# Reading a nanobody interface on a Fis family regulator

The starting design is a 117-residue nanobody that sits against the helices of a Fis family transcriptional regulator from Burkholderiaceae.

The target, possibly one domain of the protein: MKALYPETLDQLADRWTVLMNQLNRHEGRYHGQSYVDVAELVQQTEHIIKPDPFEQEVLQTVCRLTADGNLKMALFRLHEVIEARLERRGA

The starting nanobody: EVQLVESGGGLVQPGGSLTLSCAASGFTISYFYMAWYRQAPGKKRELVAFITPDGGDDYMDSVKGRFTISRDNAKNSVYLQMNSLRAEDTAVYYCAASSLKIRKSSWGQGTLVTVSS

Modelled complex:
């Protein structure tokens, strides 16, 4: 499983962008695959960043939003974590 | 210099309406995700709404149906229309711009909204 998904923050950001674009093109209710794709991106993020306690709280919120069907909000909250890590790396 | 300047906050009664504005300078918002966050006294800042470069939007559950985010790329501005305001909406509201592709984010200094009878 780990060998088949993103290994870097840049690859996470690329995957996030693709998925957000796909969700923005949907009108109406999301398909089940969209839920799976968001959940997988969360797992990939956890694997790569090894979240600290603050980031863990954000990721828990992302999971709740996903379960509630608020997929775009879930992704936007997830992007906060990815963006903060990218900014720290470039600093 | 990159700047986001919020305006339109003020004192309003419950059930009232306000329109917040966010004017960007030093960059073009066309390719950025734009968002409104708010922070109430003693609470953590929370995401209220966002809008994508292509105009897709979404909202936190407690404001759905009451708030509308919009962007006007020609005016380099973002807006938050707030209707049916409640005391729980009292907060400092912040405009933010972000792009993972450019690895850039920017925040305004905030505008205060007080909902009180």
């Amino acid at each position: 499983m780990k060998a088949l998904y993103p290994e870097t923050l840049d690859q996470l950001a690329d995957r996030w962008t693709v998925l957000m674009n796909q969700l923005n093109r949907h009108e109406g209710r999301y398909h089940g695959q969209s839920y799976v794709d968001v959940a997988e991106l969360v797992q990939q993020t956890e694997h790569i960043i090894k979240p600290d306690p603050f980031e863990q709280e954000v990721l828990q919120t992302v999971c709740r939003l996903t379960a509630d069907g608020n997929l775009k909000m879930a992704l936007f909250r997830l992007h906060e974590v990815i963006e903060a890590r990218l900014e720290r790396r470039g600093a | 210099e990159v700047q986001l300047v919020e305006s339109g906050g003020g004192l309003v009664q419950p059930g009232g309406s306000l329109t917040l504005s966010c004017a960007a300078s030093g960059f073009t918002i066309s390719y950025f995700y734009m968002a409104w966050y708010r922070q109430a006294p003693g609470k953590k800042r929370e995401l209220v709404a966002f809008i994508t470069p292509d105009g897709g939007d979404d909202y936190m559950d407690s404001v759905k149906g009451r708030f509308t985010i919009s962007r006007d790329n020609a005016k380099n501005s973002v807006y938050l229309q707030m209707n049916s305001l409640r005391a729980e909406d009292t907060a400092v509201y912040y405009c933010a711009a972000s792009s993972l592709k450019i690895r850039k984010s920017s925040w305004g200094q905030g505008t205060l909204v007080t909902v009180s009878s």

Numbering runs sequentially along each chain, without an antibody scheme. All structures and binding effects here are computed predictions, not experimental findings.

The binder's Tyr33, Ala35, Leu47 and Phe50 gather around target Phe76. In the CDR3 loop, Leu100 rests on a largely nonpolar target patch that includes Ala13, Trp16 and Ile82. Polar links surround these contacts, among them a hydrogen bond from binder Tyr37 to target Glu80. Each trial mutates the template, meaning the best design so far, and is compared with it.

Trial 1. With F50W, the modelled complex seems far more loosely bound. Phe50, in the binder's CDR2, nestles among target Met20, Lys72, Met73 and Phe76. The variant cannot be placed reliably, which suggests that tryptophan's double ring is too large for this space.

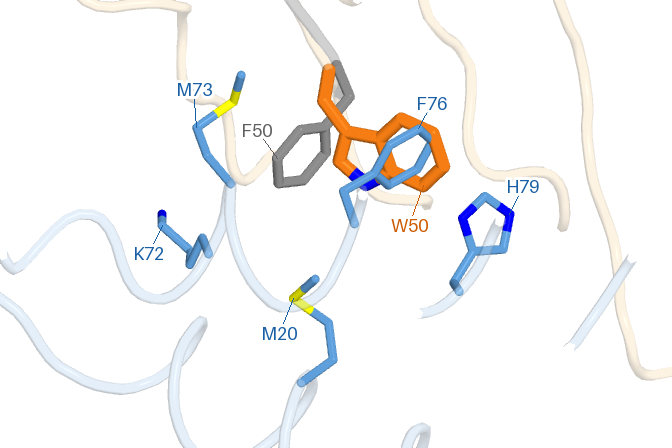
F50W laid onto the template's pose, with the old side chain gray, the new one orange and target residues, including Met20, Met73 and Phe76, blue. Here and below, any dashes link polar atoms that lie close in one sampled model; the description keeps to bonds found in a majority of the models.

Trial 2. Introducing D57S into the binder keeps its predicted affinity about the same. This CDR2 residue hydrogen-bonds to target Lys72 through its backbone, which serine does too, so the side chain probably matters little. The template keeps Asp57.

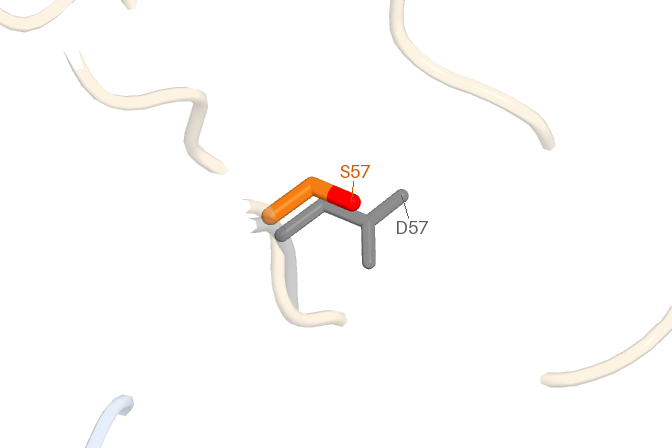
D57S, with no target residue near enough to be drawn.

Trial 3. S98K makes predicted binding much weaker. The binder's small Ser98 hydrogen-bonds to target His79, while the lysine variant finds no dependable binding position. A long, charged side chain may be hard to fit among this template's neighboring residues.

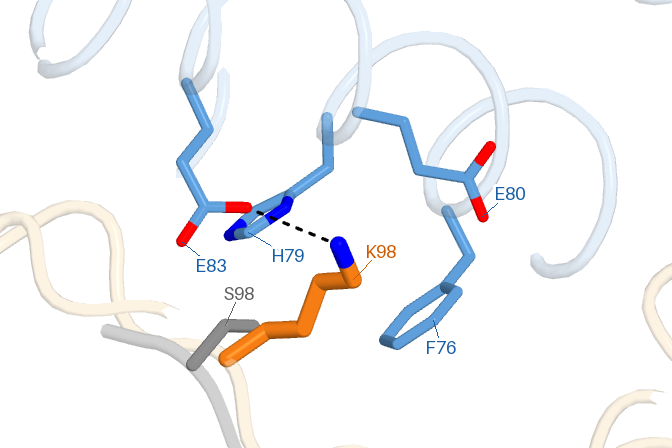
S98K beside target Phe76, His79, Glu80 and Glu83.

Trial 4. With F50R and L100G, the complex is predicted to be far looser. Binder Phe50 and Leu100 cover the nonpolar surfaces around target Phe76 and Trp16, respectively. Putting a charge on one and removing the side chain from the other could each be costly, but no trustworthy structure emerges to show how.

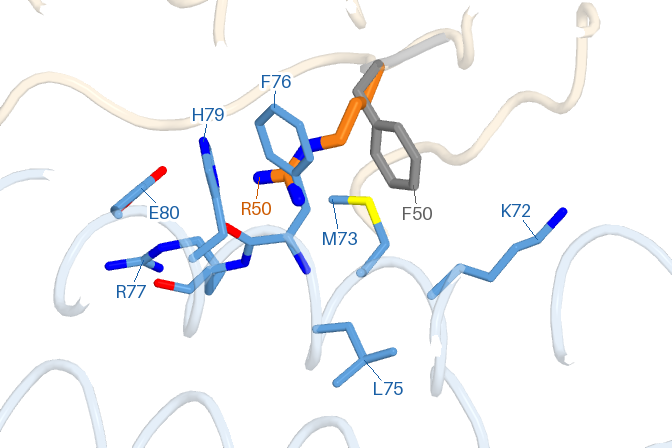
F50R laid onto the template's pose, near target Lys72, Met73, Phe76 and Arg77.

Trial 5. Introducing L100M raises the binder's predicted affinity. Methionine keeps leucine's contacts with target Ala13, Trp16, His79 and Ile82 and gives up the one with Glu83. Its flexible, unbranched chain may settle more comfortably, though the contacts alone do not explain the gain. This variant becomes the template.

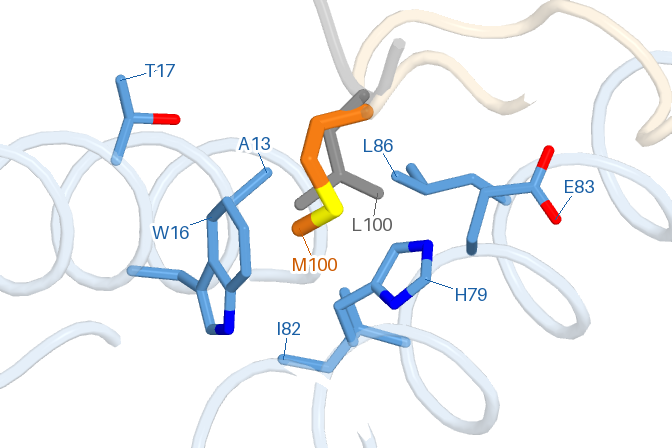
L100M among target Ala13, Trp16, His79, Ile82 and Glu83.

Trial 6. Together, S98H and K104N make computed binding weaker. Histidine replaces serine's hydrogen bond to target His79 with one to Glu83, and leans on Phe76 and His79. Farther along CDR3, positions 104 and 105 both lose backbone hydrogen bonds to target Glu87. Those losses may outweigh what histidine adds, and neither mutation is kept.

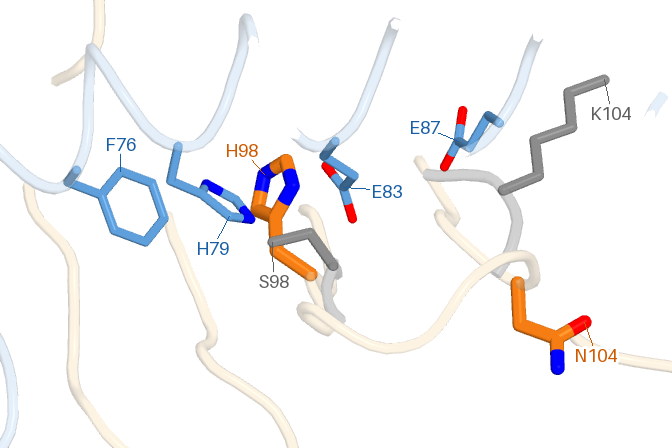
S98H and K104N with target Phe76, His79, Glu83 and Glu87.

Trial 7. With Y31S and M100F, the modelled complex seems more tightly bound. Phe100 retains methionine's partners and also reaches target Glu83 and Leu86, while binder Thr52 comes to rest on target Met20. Position 31, in CDR1, has no lasting contact before or after. The broad aromatic ring is thus the likelier cause, although the trial does not isolate it. Both mutations enter the template.

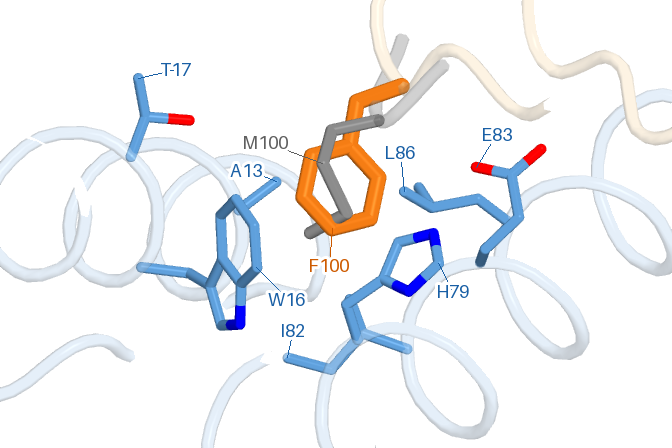
M100F among target Ala13, Trp16, His79, Ile82, Glu83 and Leu86.

Trial 8. Introducing G56N and D58F sharply lowers predicted affinity. In the template's CDR2, Gly56 grazes target Asn24, and Asp58 lies against target Lys72 and Met73. The variant has no convincing docked arrangement. Both replacements add bulk, so crowding is plausible at either site.

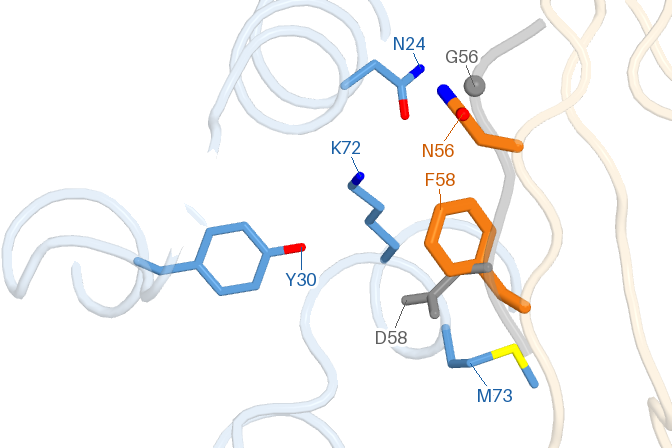
G56N and D58F near target Asn24, Tyr30, Lys72 and Met73.

Trial 9. F100N with K104H makes predicted binding much weaker. Asn100 hydrogen-bonds to target Thr17 and, through its backbone, to His79, but the ring's broad packing is gone. His104 loses lysine's faint contact with target Glu83 and Glu87. The new polar bonds appear to be a poor trade for covering a nonpolar patch.

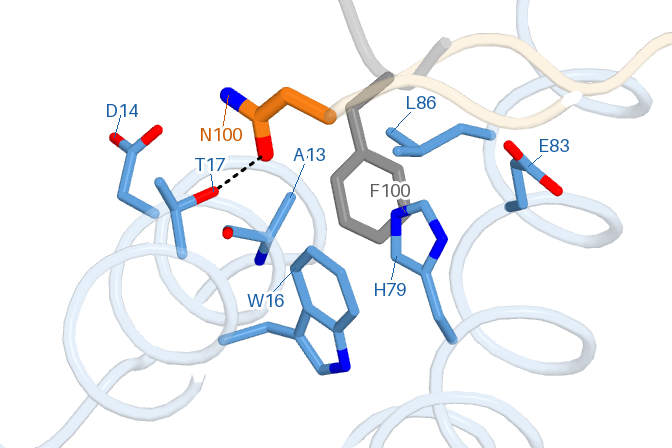
F100N with target Ala13, Trp16, Thr17 and His79.

Trial 10. With Y33M and S98K, the complex is predicted to be tighter. Met33 keeps tyrosine's contacts with target Trp16 and Phe76 and adds His79. Lys98 lays its chain along target Phe76 and forms a salt bridge with Glu83. Elsewhere, binder Tyr37 gains packing against target Phe76 and binder Asp54 bonds to target Asn24, though the salt bridge from binder Lys44 to target Glu57 disappears. S98K alone fares badly in trial 3, so context matters: the slimmer Met33 may make room for lysine, but positions 31 and 100 have also changed since then. Both mutations are carried forward.

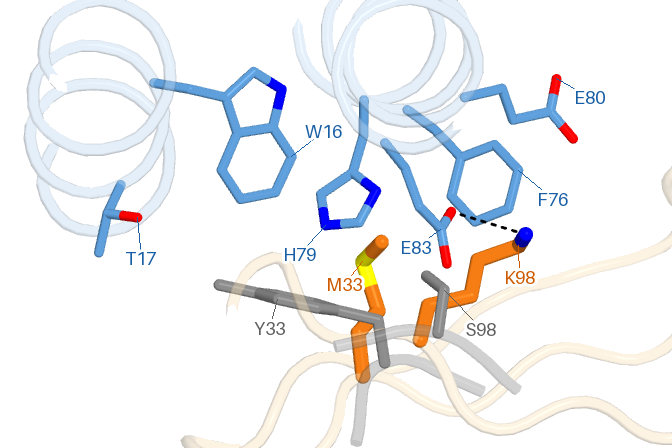
Y33M and S98K with target Trp16, Phe76, His79 and Glu83.

Trial 11. Introducing A35V and F100I greatly lowers computed affinity. Val35 still meets target Phe76, but binder Tyr37 and Lys98 lose their hold on that ring. Ile100 falls short of target Ile82, Glu83 and Leu86, all of which phenylalanine reaches. One site may be overfilled and the other underfilled.

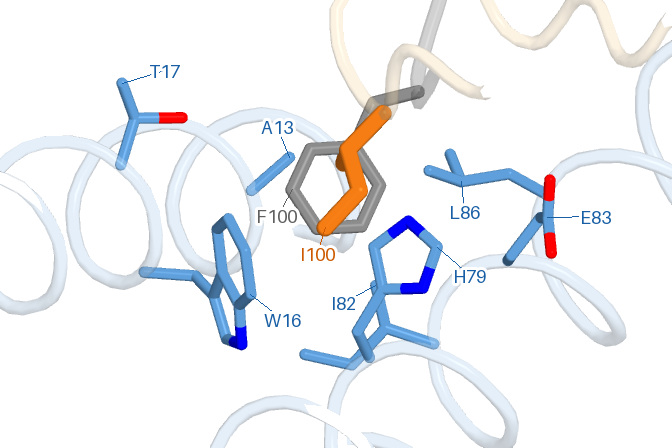
F100I among target Trp16, His79, Ile82, Glu83 and Leu86.

Trial 12. M33W and T52G make modelled binding far weaker. Trp33 stays on target Phe76 but exchanges Trp16 and His79 for Met20 and Asn24. Gly52 loses threonine's packing against target Met20 and its hydrogen bond to Asn24. The large ring seems unable to stand in for the two smaller side chains.

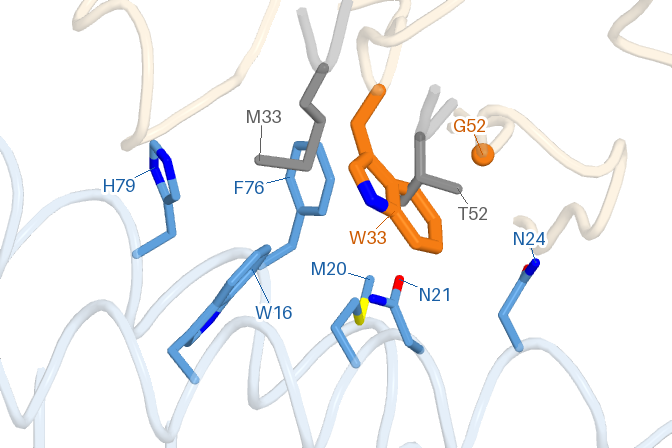
M33W and T52G near target Trp16, Met20, Asn24 and Phe76.

Trial 13. With G56N and R103N, the computed complex seems much more loosely bound. Both asparagines gain contacts where there was only a light touch: Asn56 with target Met20 and Lys72, and Asn103 with target Leu86 and Glu87. However, binder Thr52 and Asp54 lose their hydrogen bonds to target Asn24. A side chain at 56 may push CDR2 out of its preferred position.

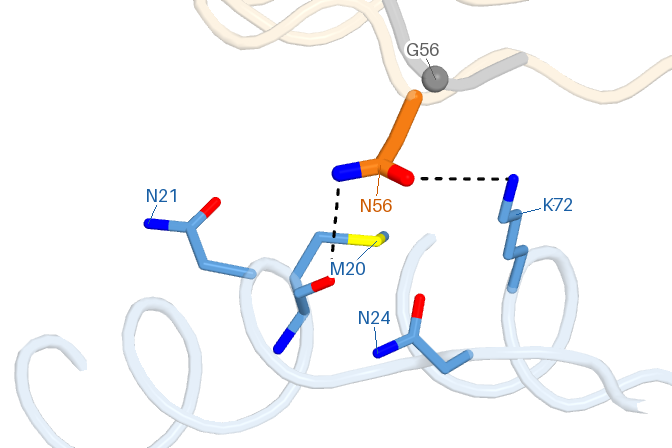
G56N with target Met20, Asn21, Asn24 and Lys72.

Trial 14. Introducing G56H and F100I lowers expected affinity by a wide margin. Histidine adds a ring where binder Gly56 skims target Asn24 and Lys72, and isoleucine removes the ring that stretches from target Trp16 to Leu86. Either could hurt, but the variant's placement is too uncertain to read new contacts from.

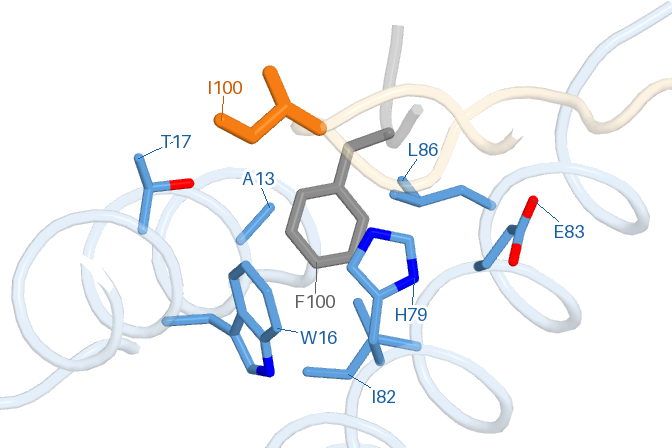
F100I laid onto the template's pose, near target Ala13, Trp16, His79 and Leu86.

Trial 15. G56A with F100V makes predicted binding much weaker. Ala56 presses on target Met20 and Asn24, and binder Thr52 and Asp54 again lose their bonds to Asn24. Val100 only brushes target Ala13, Thr17 and His79. Even a methyl group may be too much at 56, while valine looks too short to replace phenylalanine.

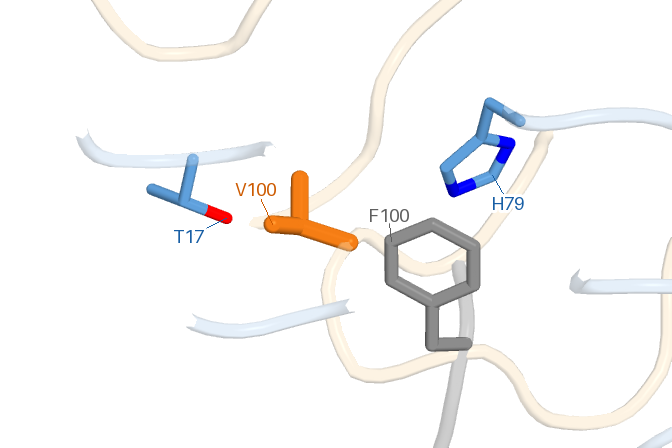
F100V with the old binder laid onto the new pose, beside target Thr17 and His79.

Trial 16. With S99Y, the modelled complex seems far looser. Binder Ser99 lightly touches target His79 and Glu83, and tyrosine only grazes Glu83. Binder Ser105 even gains hydrogen bonds to target Glu83 and Glu87, so the contacts do not account for the drop.

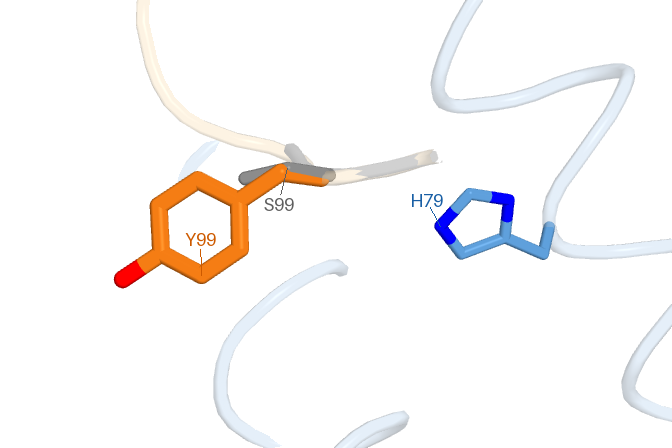
S99Y beside target His79.

Trial 17. Introducing K98F and F100L steeply lowers predicted affinity. Phenylalanine cannot reproduce the salt bridge from binder Lys98 to target Glu83, and leucine offers less surface than Phe100 to the patch around target Trp16. No reliable complex is obtained, so both explanations are tentative, and the template stands.

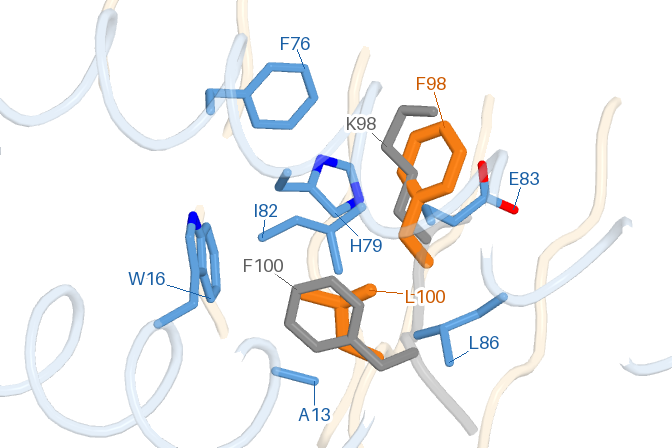
K98F and F100L with target Trp16, Phe76, His79 and Glu83.

The best design overall comes from trial 10. It carries Y31S, Y33M, S98K and L100F relative to the start, is predicted to bind far better, and has a confidently modelled interface.

Its sequence: EVQLVESGGGLVQPGGSLTLSCAASGFTISSFMMAWYRQAPGKKRELVAFITPDGGDDYMDSVKGRFTISRDNAKNSVYLQMNSLRAEDTAVYYCAAKSFKIRKSSWGQGTLVTVSS

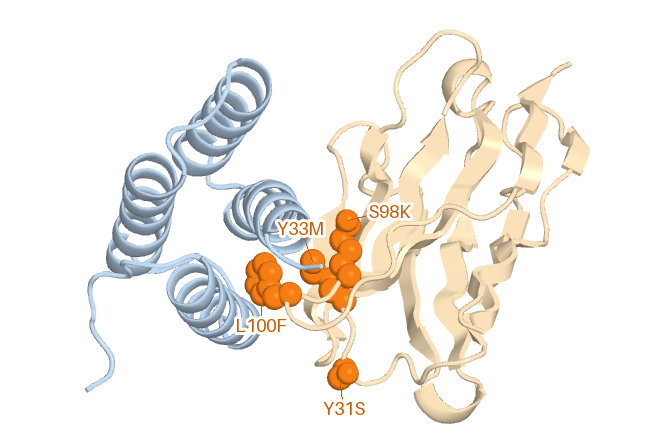
The whole final complex, with the target pale blue, the binder pale orange and side chains that differ from the start as orange spheres.

For this target, the predictions favor close nonpolar packing in two neighboring areas. Target Phe76 is enclosed by binder Met33, Ala35, Tyr37, Leu47 and Phe50, a mix of small, flexible and aromatic side chains. The target patch spanning Ala13, Trp16, His79, Ile82 and Leu86 appears best served by phenylalanine at binder position 100. Lysine at 98 links target Phe76 with Glu83, but it is favored only in the setting that includes Met33 and Phe100.

Around that core, the predictions favor keeping binder Thr52 and Asp54 as hydrogen-bond partners for target Asn24, with glycine at 56. Binder Asp58 and Lys64 hold the edge at target Met73 and Asn70. The changes to avoid are tryptophan at 50 and tyrosine at 99 and, on the less direct evidence of paired mutations, tryptophan at 33, added bulk at 35, 56 or 58, and small, polar or beta-branched residues at 100. A new contact is best judged alongside the contacts it displaces.